# Shaping a nanobody against an archease

The target is an archease domain-containing protein from Chloroflexota.

Target sequence: MNGYKEVEHTADIALQVWAEDFYTLLRKAAEGLYALMGVKLATASTLQRLFTLPQGSKETILVDFLTELLFLVEEDGLFLSGFCFDASQDAISVRSTGEKILTLSREIKAVTFHNLHVETTDQGFSTTITFDV

Starting nanobody, numbered sequentially along the chain: QVQLQESGGGLVQAGGSLRLSCAASGNVSSIRRMGWYRQAPGKEREFVASINRKGRTLYADSVKGRFTISRDNAKNTVYLQMNSLKPEDTAVYYCAVKVTTGGRISFSYVYWGQGTQVTVSS

Folding the sequences together gives this model.
Amino acid sequence: MNGYKEVEHTADIALQVWAEDFYTLLRKAAEGLYALMGVKLATASTLQRLFTLPQGSKETILVDFLTELLFLVEEDGLFLSGFCFDASQDAISVRSTGEKILTLSREIKAVTFHNLHVETTDQGFSTTITFDV
Amino acid sequence: QVQLQESGGGLVQAGGSLRLSCAASGNVSSIRRMGWYRQAPGKEREFVASINRKGRTLYADSVKGRFTISRDNAKNTVYLQMNSLKPEDTAVYYCAVKVTTGGRISFSYVYWGQGTQVTVSS
């Protein structure tokens, strides 16, 4: 079972994410982030984006991944999907498809480490991610 | 290509302070974020702090309130002021810079410094 949902907080937004494996957790976290932002896509051509994430704890990898996505929204107006992950000893290579964003309904300034724990469960992984808005 | 020169590590008593620095050279116009990771023996490398071009910072919970990251854009240098040091802060600290290059296919890479040892004695 893989999914996400928004969790209500008083000052900031949180996203609960769960998945059968860690890379699926990253994919669902990306989907949840874009849903929180209210992304509407332009009907334009797709592009490829490649990036690397440092190896490290699951929390660090998750934050680095979502931070890259926020960066691409802010700098390039891009929505990423179709993630392929290829791990090596030093890094995780990420290949993705990019699409131009037409509009956003909500700005997210940053993903945070606040109370961030990627829990191993009987069904895979679960976490709650807090964002600054 | 980006080259990194780290400095400022060493041995310090618990409760003390150190200031790390990392100077970037080469194709510095491609740098999007600068920051610090650390790795203790037998543990995974972990994020410590980062700062982007606009000055926005991000900190690991374990260091928030004790460490301050800052950047000198003219010198392409990032600093990590480490106060109230604890024995669990003992690690090799790595400067890391994220660069983004390319056109239709964008590439983002992380360049690493050689690492500098920080040892906090009780």
């Amino acid at each position: 079972m893989n999914g996400y949902k928004e969790v209500e907080h008083t000052a900031d937004i949180a996203l609960q994410v769960w998945a059968e494996d860690f890379y699926t957790l990253l994919r669902k976290a990306a989907e949840g982030l874009y849903a929180l932002m209210g992304v509407k896509l332009a009907t334009a051509s797709t592009l490829q984006r490649l990036f690397t994430l440092p190896q490290g704890s699951k929390e660090t990898i998750l934050v680095d991944f979502l931070t890259e996505l926020l960066f691409l929204v802010e700098e390039d107006g891009l929505f990423l999907s179709g993630f392929c992950f290829d791990a090596s000893q030093d890094a995780i290579s990420v290949r993705s498809t990019g699409e131009k964003i037409l509009t956003l309904s909500r700005e997210i300034k940053a993903v945070t480490f606040h109370n961030l724990h990627v829990e191993t469960t009987d069904q895979g992984f679960s976490t709650t991610i807090t964002f600054d808005v | 290509q980006v080259q990194l020169q780290e400095s400022g590590g060493g041995l310090v008593q618990a409760g003390g302070s150190l200031r790390l620095s990392c100077a970037a050279s080469g194709n510095v116009s491609s740098i999007r974020r600068m920051g610090w990771y650390r790795q203790a023996p037998g543990k995974e490398r972990e994020f410590v702090a980062s700062i982007n071009r606009k000055g926005r910072t991000l900190y690991a919970d374990s260091v928030k309130g004790r460490f301050t990251i800052s950047r000198d854009n003219a010198k392409n240098t990032v600093y990590l002021q480490m106060n109230s040091l604890k024995p669990e802060d003992t690690a090799v600290y790595y400067c890391a810079v994220k660069v983004t290059t390319g056109g239709r296919i964008s590439f983002s890479y992380v360049y690493w410094g050689q690492g500098t040892q920080v040892t906090v004695s009780s």

Nothing here is measured in a laboratory: the structures and the effects on binding are all computed predictions.

## The CDR3 strand and CDR2

Our first mutant carries S108->N in the nanobody's CDR3, and it ranks far lower than the starting design. The serine lies alongside a target strand, making backbone hydrogen bonds with target L50 and T52. It also rests against target F51 and hydrogen-bonds to E68 on a neighbouring target helix. With asparagine, the nanobody cannot be placed reliably on the target, so we can only infer that the longer side chain disturbs this arrangement. The starting sequence remains our working design.

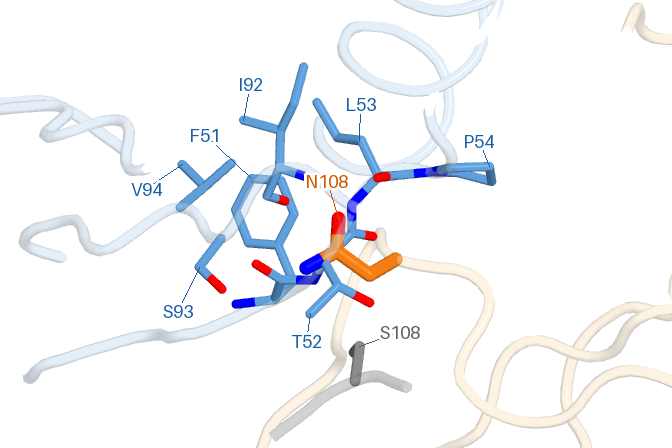
S108->N, laid onto the earlier design's pose near target F51, T52 and P54, with the old side chain gray, the new one orange and target residues blue. Throughout, dashed lines are the polar contacts of just the one model drawn; only those that persist from model to model count as bonds in the text.

Next comes S108->L, which is predicted to be severely damaging. Leucine might seem a natural partner for the ring of target F51, but it is bulkier than serine and has no hydroxyl to offer target E68. Either difference could matter, and there is no dependable model of the complex to tell us which. We keep the serine.

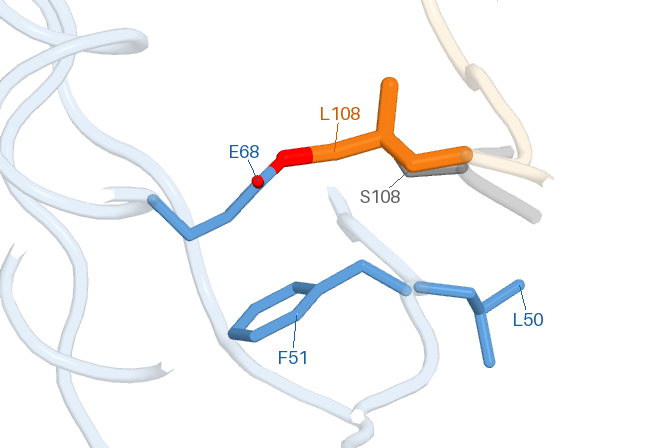
S108->L with target L50, F51 and E68.

In CDR2, the charge reversal R56->E ranks higher. The arginine lies against target K109 and hydrogen-bonds to its backbone, whereas the glutamate finds no lasting partner. Binder R33 also loses its packing against target T67. Removing a positive charge beside a lysine may help, but the contacts show only losses and do not explain the gain. This mutant becomes the working design.

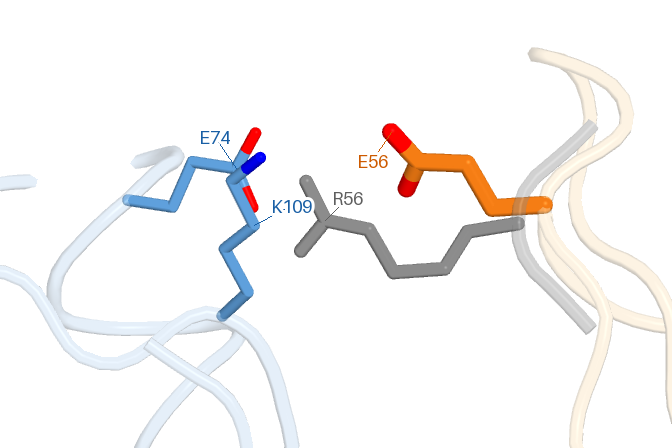
R56->E with target E74 and K109.

Back in CDR3, S108->Y ranks far below the new working design. Serine still pairs with the backbone of target L50 and T52 and bonds to target E68, while the tyrosine mutant yields no trustworthy binding arrangement. Tyrosine does have a hydroxyl, but it sits at the far end of a large ring, probably in the wrong place to do serine's job. The substitution is dropped.

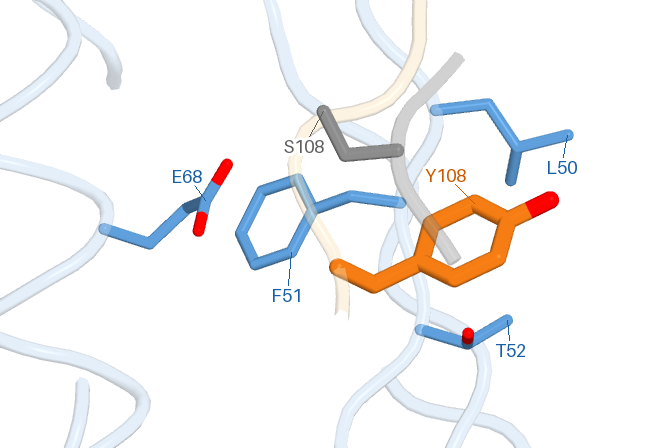
S108->Y with target L50, F51, T52 and E68.

One position earlier, F107->M is predicted to be advantageous. Both phenylalanine and methionine lean against target L50, so the partner stays the same and the contact stays hydrophobic. What changes is shape: a flexible chain replaces a rigid ring and may settle more comfortably against the leucine. We carry M107 forward along with E56.

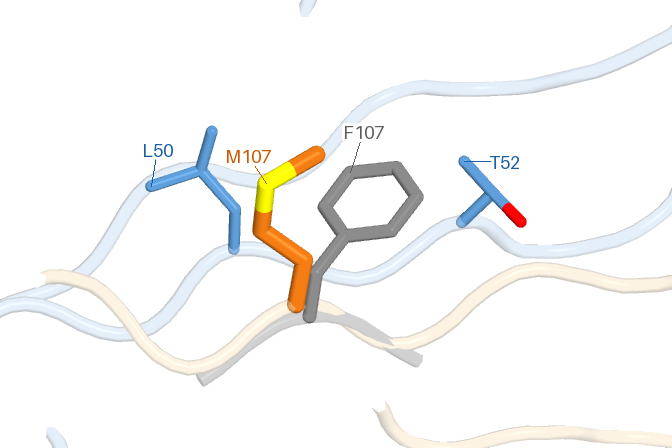
F107->M with target L50 and T52.

## CDR1 on the helix, CDR3 along the strand

Now take three substitutions together, R32->I in CDR1 with S106->V and S108->R in CDR3. This mutant ranks far lower. In the working design, binder R32 forms a salt bridge with target E68 and touches target F71. Binder S106 lies against target R49, and both serines pair with the backbone of the target strand. The mutant alters all of these sites and has no reliable placement, so we cannot divide the blame. None of the three is kept.

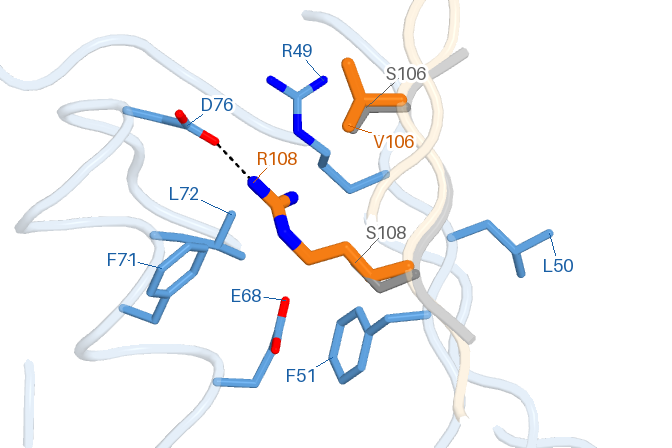
S108->R and S106->V with target R49, L50, F51, E68 and F71.

On its own, S106->V is predicted to be strongly damaging. Yet valine preserves both the contact with target R49 and the backbone hydrogen bond to target L50, and its branched side chain generally suits a strand. The contacts leave this result unexplained, and the working design retains S106.

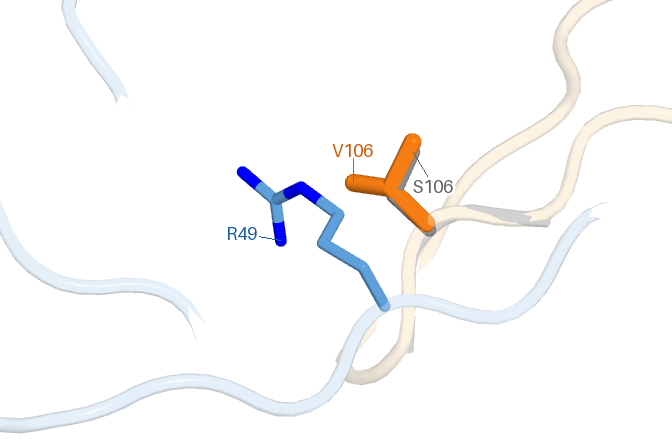
S106->V beside target R49.

In CDR1, R32->Y ranks higher. The salt bridge to target E68 becomes a hydrogen bond, and the contact with target F71 is preserved. Tyrosine plausibly suits this patch of helix because it offers a hydroxyl to the carboxylate and an aromatic ring to the phenylalanine. Binder K98 also gains a salt bridge with target D64, so some of the benefit may be indirect. Y32 joins the working design.

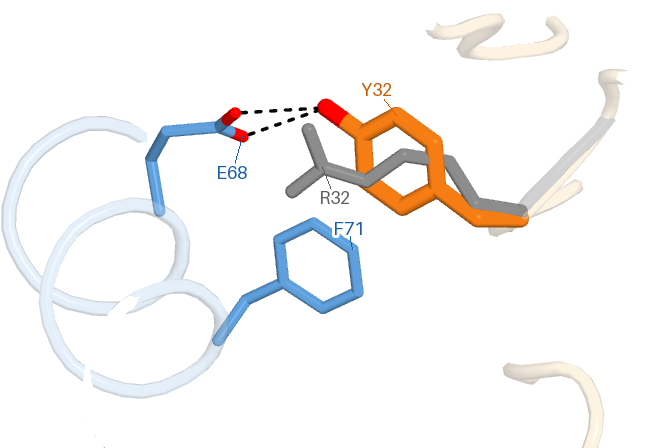
R32->Y with target E68 and F71.

With Y32 in place, S106->V comes up again and is predicted to be tolerated, ranking about level with the working design. Valine once more keeps serine's contacts with target R49 and L50, and elsewhere binder D61 gains a contact with target H114. Notice that the same substitution has fared quite differently in two closely related backgrounds, although its own partners are unchanged. With no clear gain, the working design stays as it is.

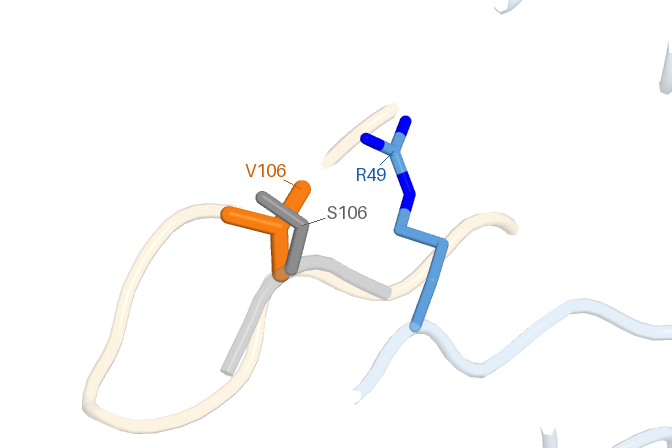
S106->V next to target R49.

## The acidic end of the helix and its neighbours

The next mutant combines E56->R, T100->R and S106->V, and it ranks higher. Binder E56 has been sitting near target E74, one negative charge beside another, and the restored arginine makes a salt bridge there. In CDR3, T100 has no persistent partner, whereas R100 reaches target F71 and forms a salt bridge with target D76, though it also approaches the positive target R49.

Binder V106 still touches target R49 but lacks the backbone bond to target L50, and binder I105 loses its contact with that leucine. A reasonable inference is that better charge matching outweighs these losses, but no single substitution can claim the credit. All three enter the working design.

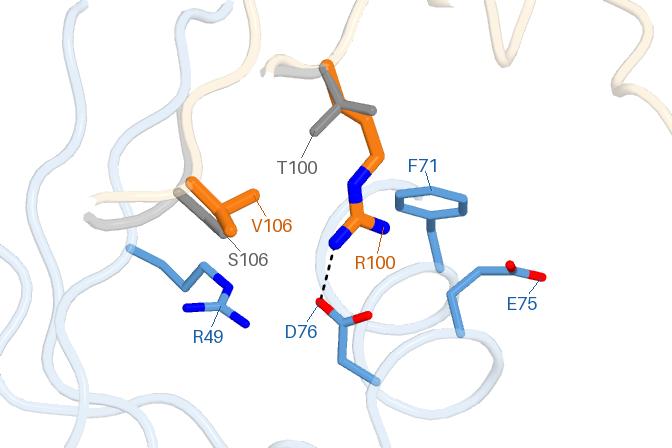
S106->V and T100->R with target R49, F71, E75 and D76.

R33->Q, in CDR1, leaves the ranking essentially unchanged. Arginine and glutamine each only graze target T67, which suggests that the charge at this position contributes little. Binder K98 loses its salt bridge with target E68, without an evident net cost. We stay with R33.

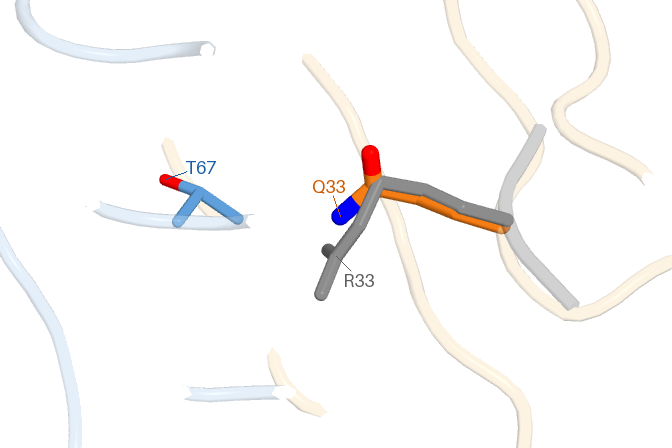
R33->Q beside target T67.

The substitution R100->A is predicted to be highly damaging. Alanine has no stable contact with the target, so both the packing against target F71 and the salt bridge to target D76 disappear. Any relief from repulsion by target R49 is apparently too small to compensate. Because this mutant changes position 100 alone, it supports the value of the long, positive side chain in this background, and we keep R100.

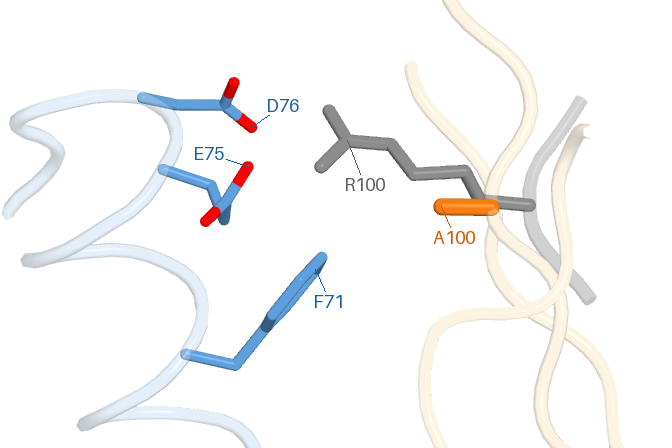
R100->A with target F71, E75 and D76.

## Where strand and helix meet

Now S108->R is made by itself, and it ranks far lower. You might expect arginine to replace serine's hydrogen bond to target E68 with a salt bridge, but no convincing complex emerges. Perhaps such a long side chain cannot be housed while the backbone stays paired with target L50 and T52. The working design is unchanged.

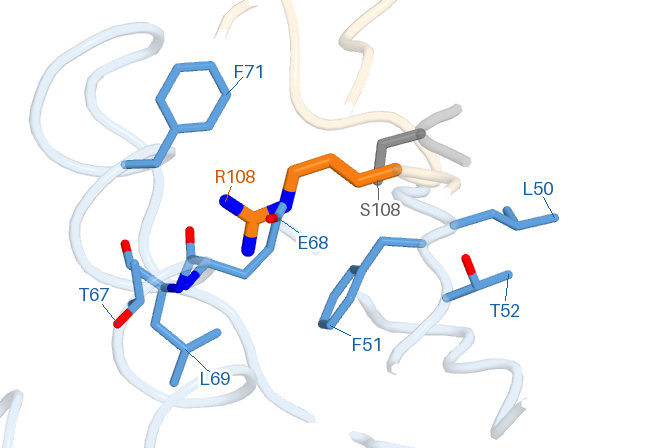
S108->R, laid onto the earlier design's pose, with target L50, F51, T52, E68 and F71.

Combining K54->H and R56->Y in CDR2 with S108->W is predicted to be very damaging. Binder K54 and R56 both form salt bridges with target E74, and their replacements are largely uncharged. Meanwhile, the largest side chain of all replaces the serine on the paired strand. The mutant's position on the target is uncertain. The earlier results make tryptophan a suspect, but the lost charges may also matter, and we adopt none of these substitutions.

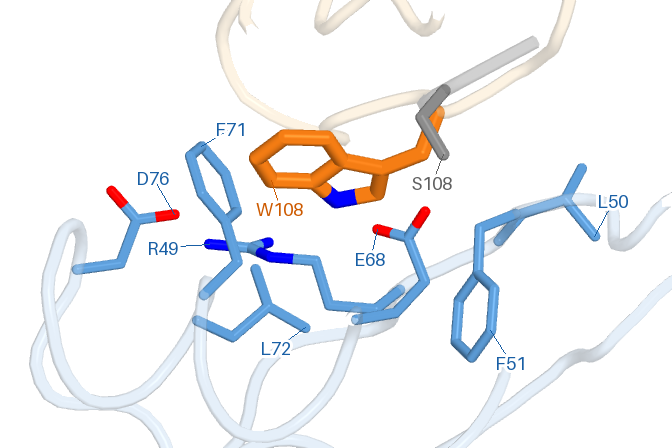
S108->W with target R49, L50, F51, E68 and F71.

Another mutant brings together R33->T, S108->G and Y109->W, and it too ranks far lower. Here we do have a structure to read. Binder T33 gives up the faint contact with target T67. Glycine only brushes target T52 and E68, without serine's hydrogen bonds. Binder W109 lies against target P54 and hydrogen-bonds to target D64, where the tyrosine merely skimmed target T52.

The framework loses ground as well: binder E44 and R45 let go of target S57, and binder F47 loses its backbone hydrogen bond to target T60. Glycine's flexibility may loosen the strand, or tryptophan may shift the whole nanobody. Either way, new contacts at one residue need to be weighed against the rest of the interface. This mutant is set aside.

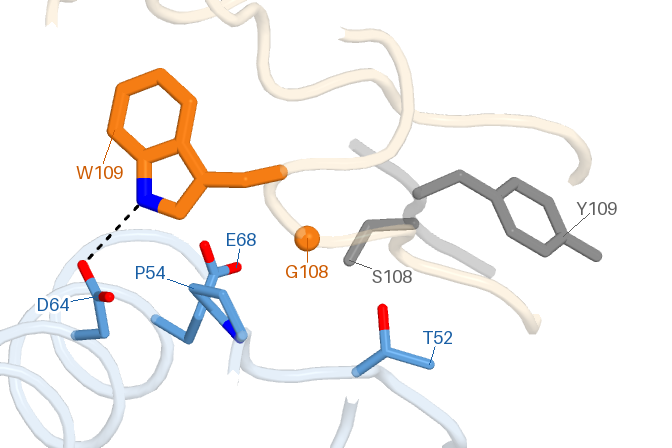
S108->G and Y109->W, with the old binder laid onto the new pose, near target T52, P54, D64 and E68.

V106->T is predicted to be tolerated, with no real change in rank. Threonine has nearly the shape of valine, with a hydroxyl in place of a methyl group. It keeps the contact with target R49 and recovers the backbone hydrogen bond to target L50. That bond brings no visible advantage, so V106 stays.

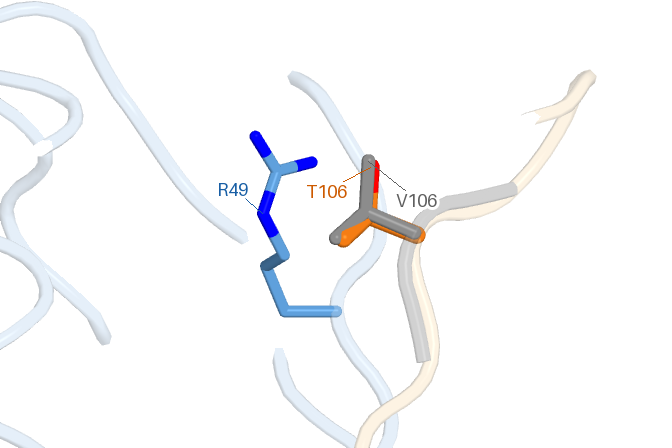
V106->T beside target R49.

With S108->D, the design ranks far lower. Aspartate keeps the backbone bond to target L50 but loses the one to target T52, and it puts a negative charge next to target E68, where serine made a hydrogen bond. Binder K98 picks up a bond to the backbone of target T52, which evidently does not make up the difference. Repulsion and poorer strand pairing are the likely costs, and we keep S108.

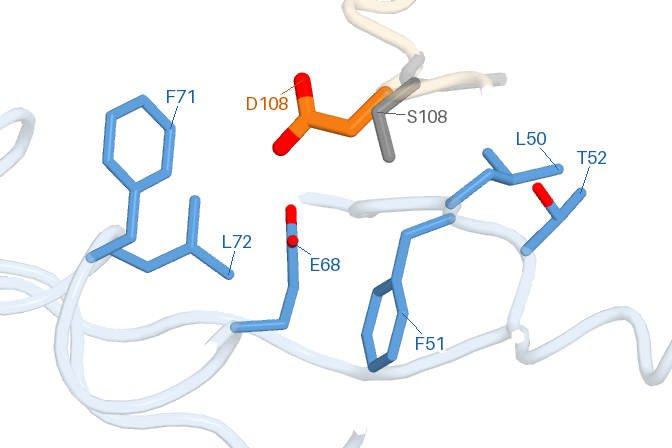
S108->D with target L50, F51, T52 and E68.

## The whole interface

The best design overall is the working design that emerges from E56->R, T100->R and S106->V. It ranks far higher than the start, and its interface is predicted with confidence. Relative to the starting nanobody it carries R32->Y, T100->R, S106->V and F107->M, with position 56 back at its original arginine.

Final sequence: QVQLQESGGGLVQAGGSLRLSCAASGNVSSIYRMGWYRQAPGKEREFVASINRKGRTLYADSVKGRFTISRDNAKNTVYLQMNSLKPEDTAVYYCAVKVRTGGRIVMSYVYWGQGTQVTVSS

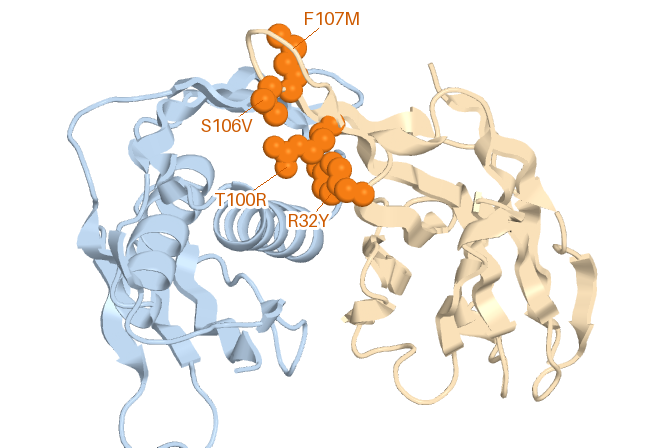
The whole final complex, with the target pale blue, the binder pale orange and the side chains that differ from the start as orange spheres.

So what does this target want from a binder? The predictions favor, above all, a serine at binder position 108, small and uncharged, with its backbone paired to target L50 and T52 and a hydrogen bond to target E68. Beside it, they prefer flexible, hydrophobic M107 over phenylalanine against target L50. Binder position 106 depends on its background, with valine and threonine about equal in the final one.

Along the helix, the predictions favor side chains that combine packing with a polar tip. Binder Y32 meets target E68 and F71, and binder R100 meets target F71 and D76. Positive K54 and R56 on the binder face target E74, and binder K98 faces target E68. The evidence for those three charges is weaker, since K54 is never changed alone, K98 is never changed, and glutamate at 56 ranks higher in the starting background.

The framework supplies much of the remaining modelled interface, although no mutant tests it. Binder Y37 and W112, together with V110 of CDR3, cover target P54, and Y37 also bonds to target D64. Binder F47 and D61, with L58 of CDR2, gather around target F113, while binder E44 and R45 meet the target loop at S57.

The predictions argue against anything larger than serine at binder position 108, against a negative charge there beside target E68, and against trimming binder R100 to alanine. Glycine at 108 is also doubtful, though it appears only alongside other substitutions. What they favor is a binder that preserves the strand pairing and reaches the helix with aromatic and positively charged side chains from the surrounding loops.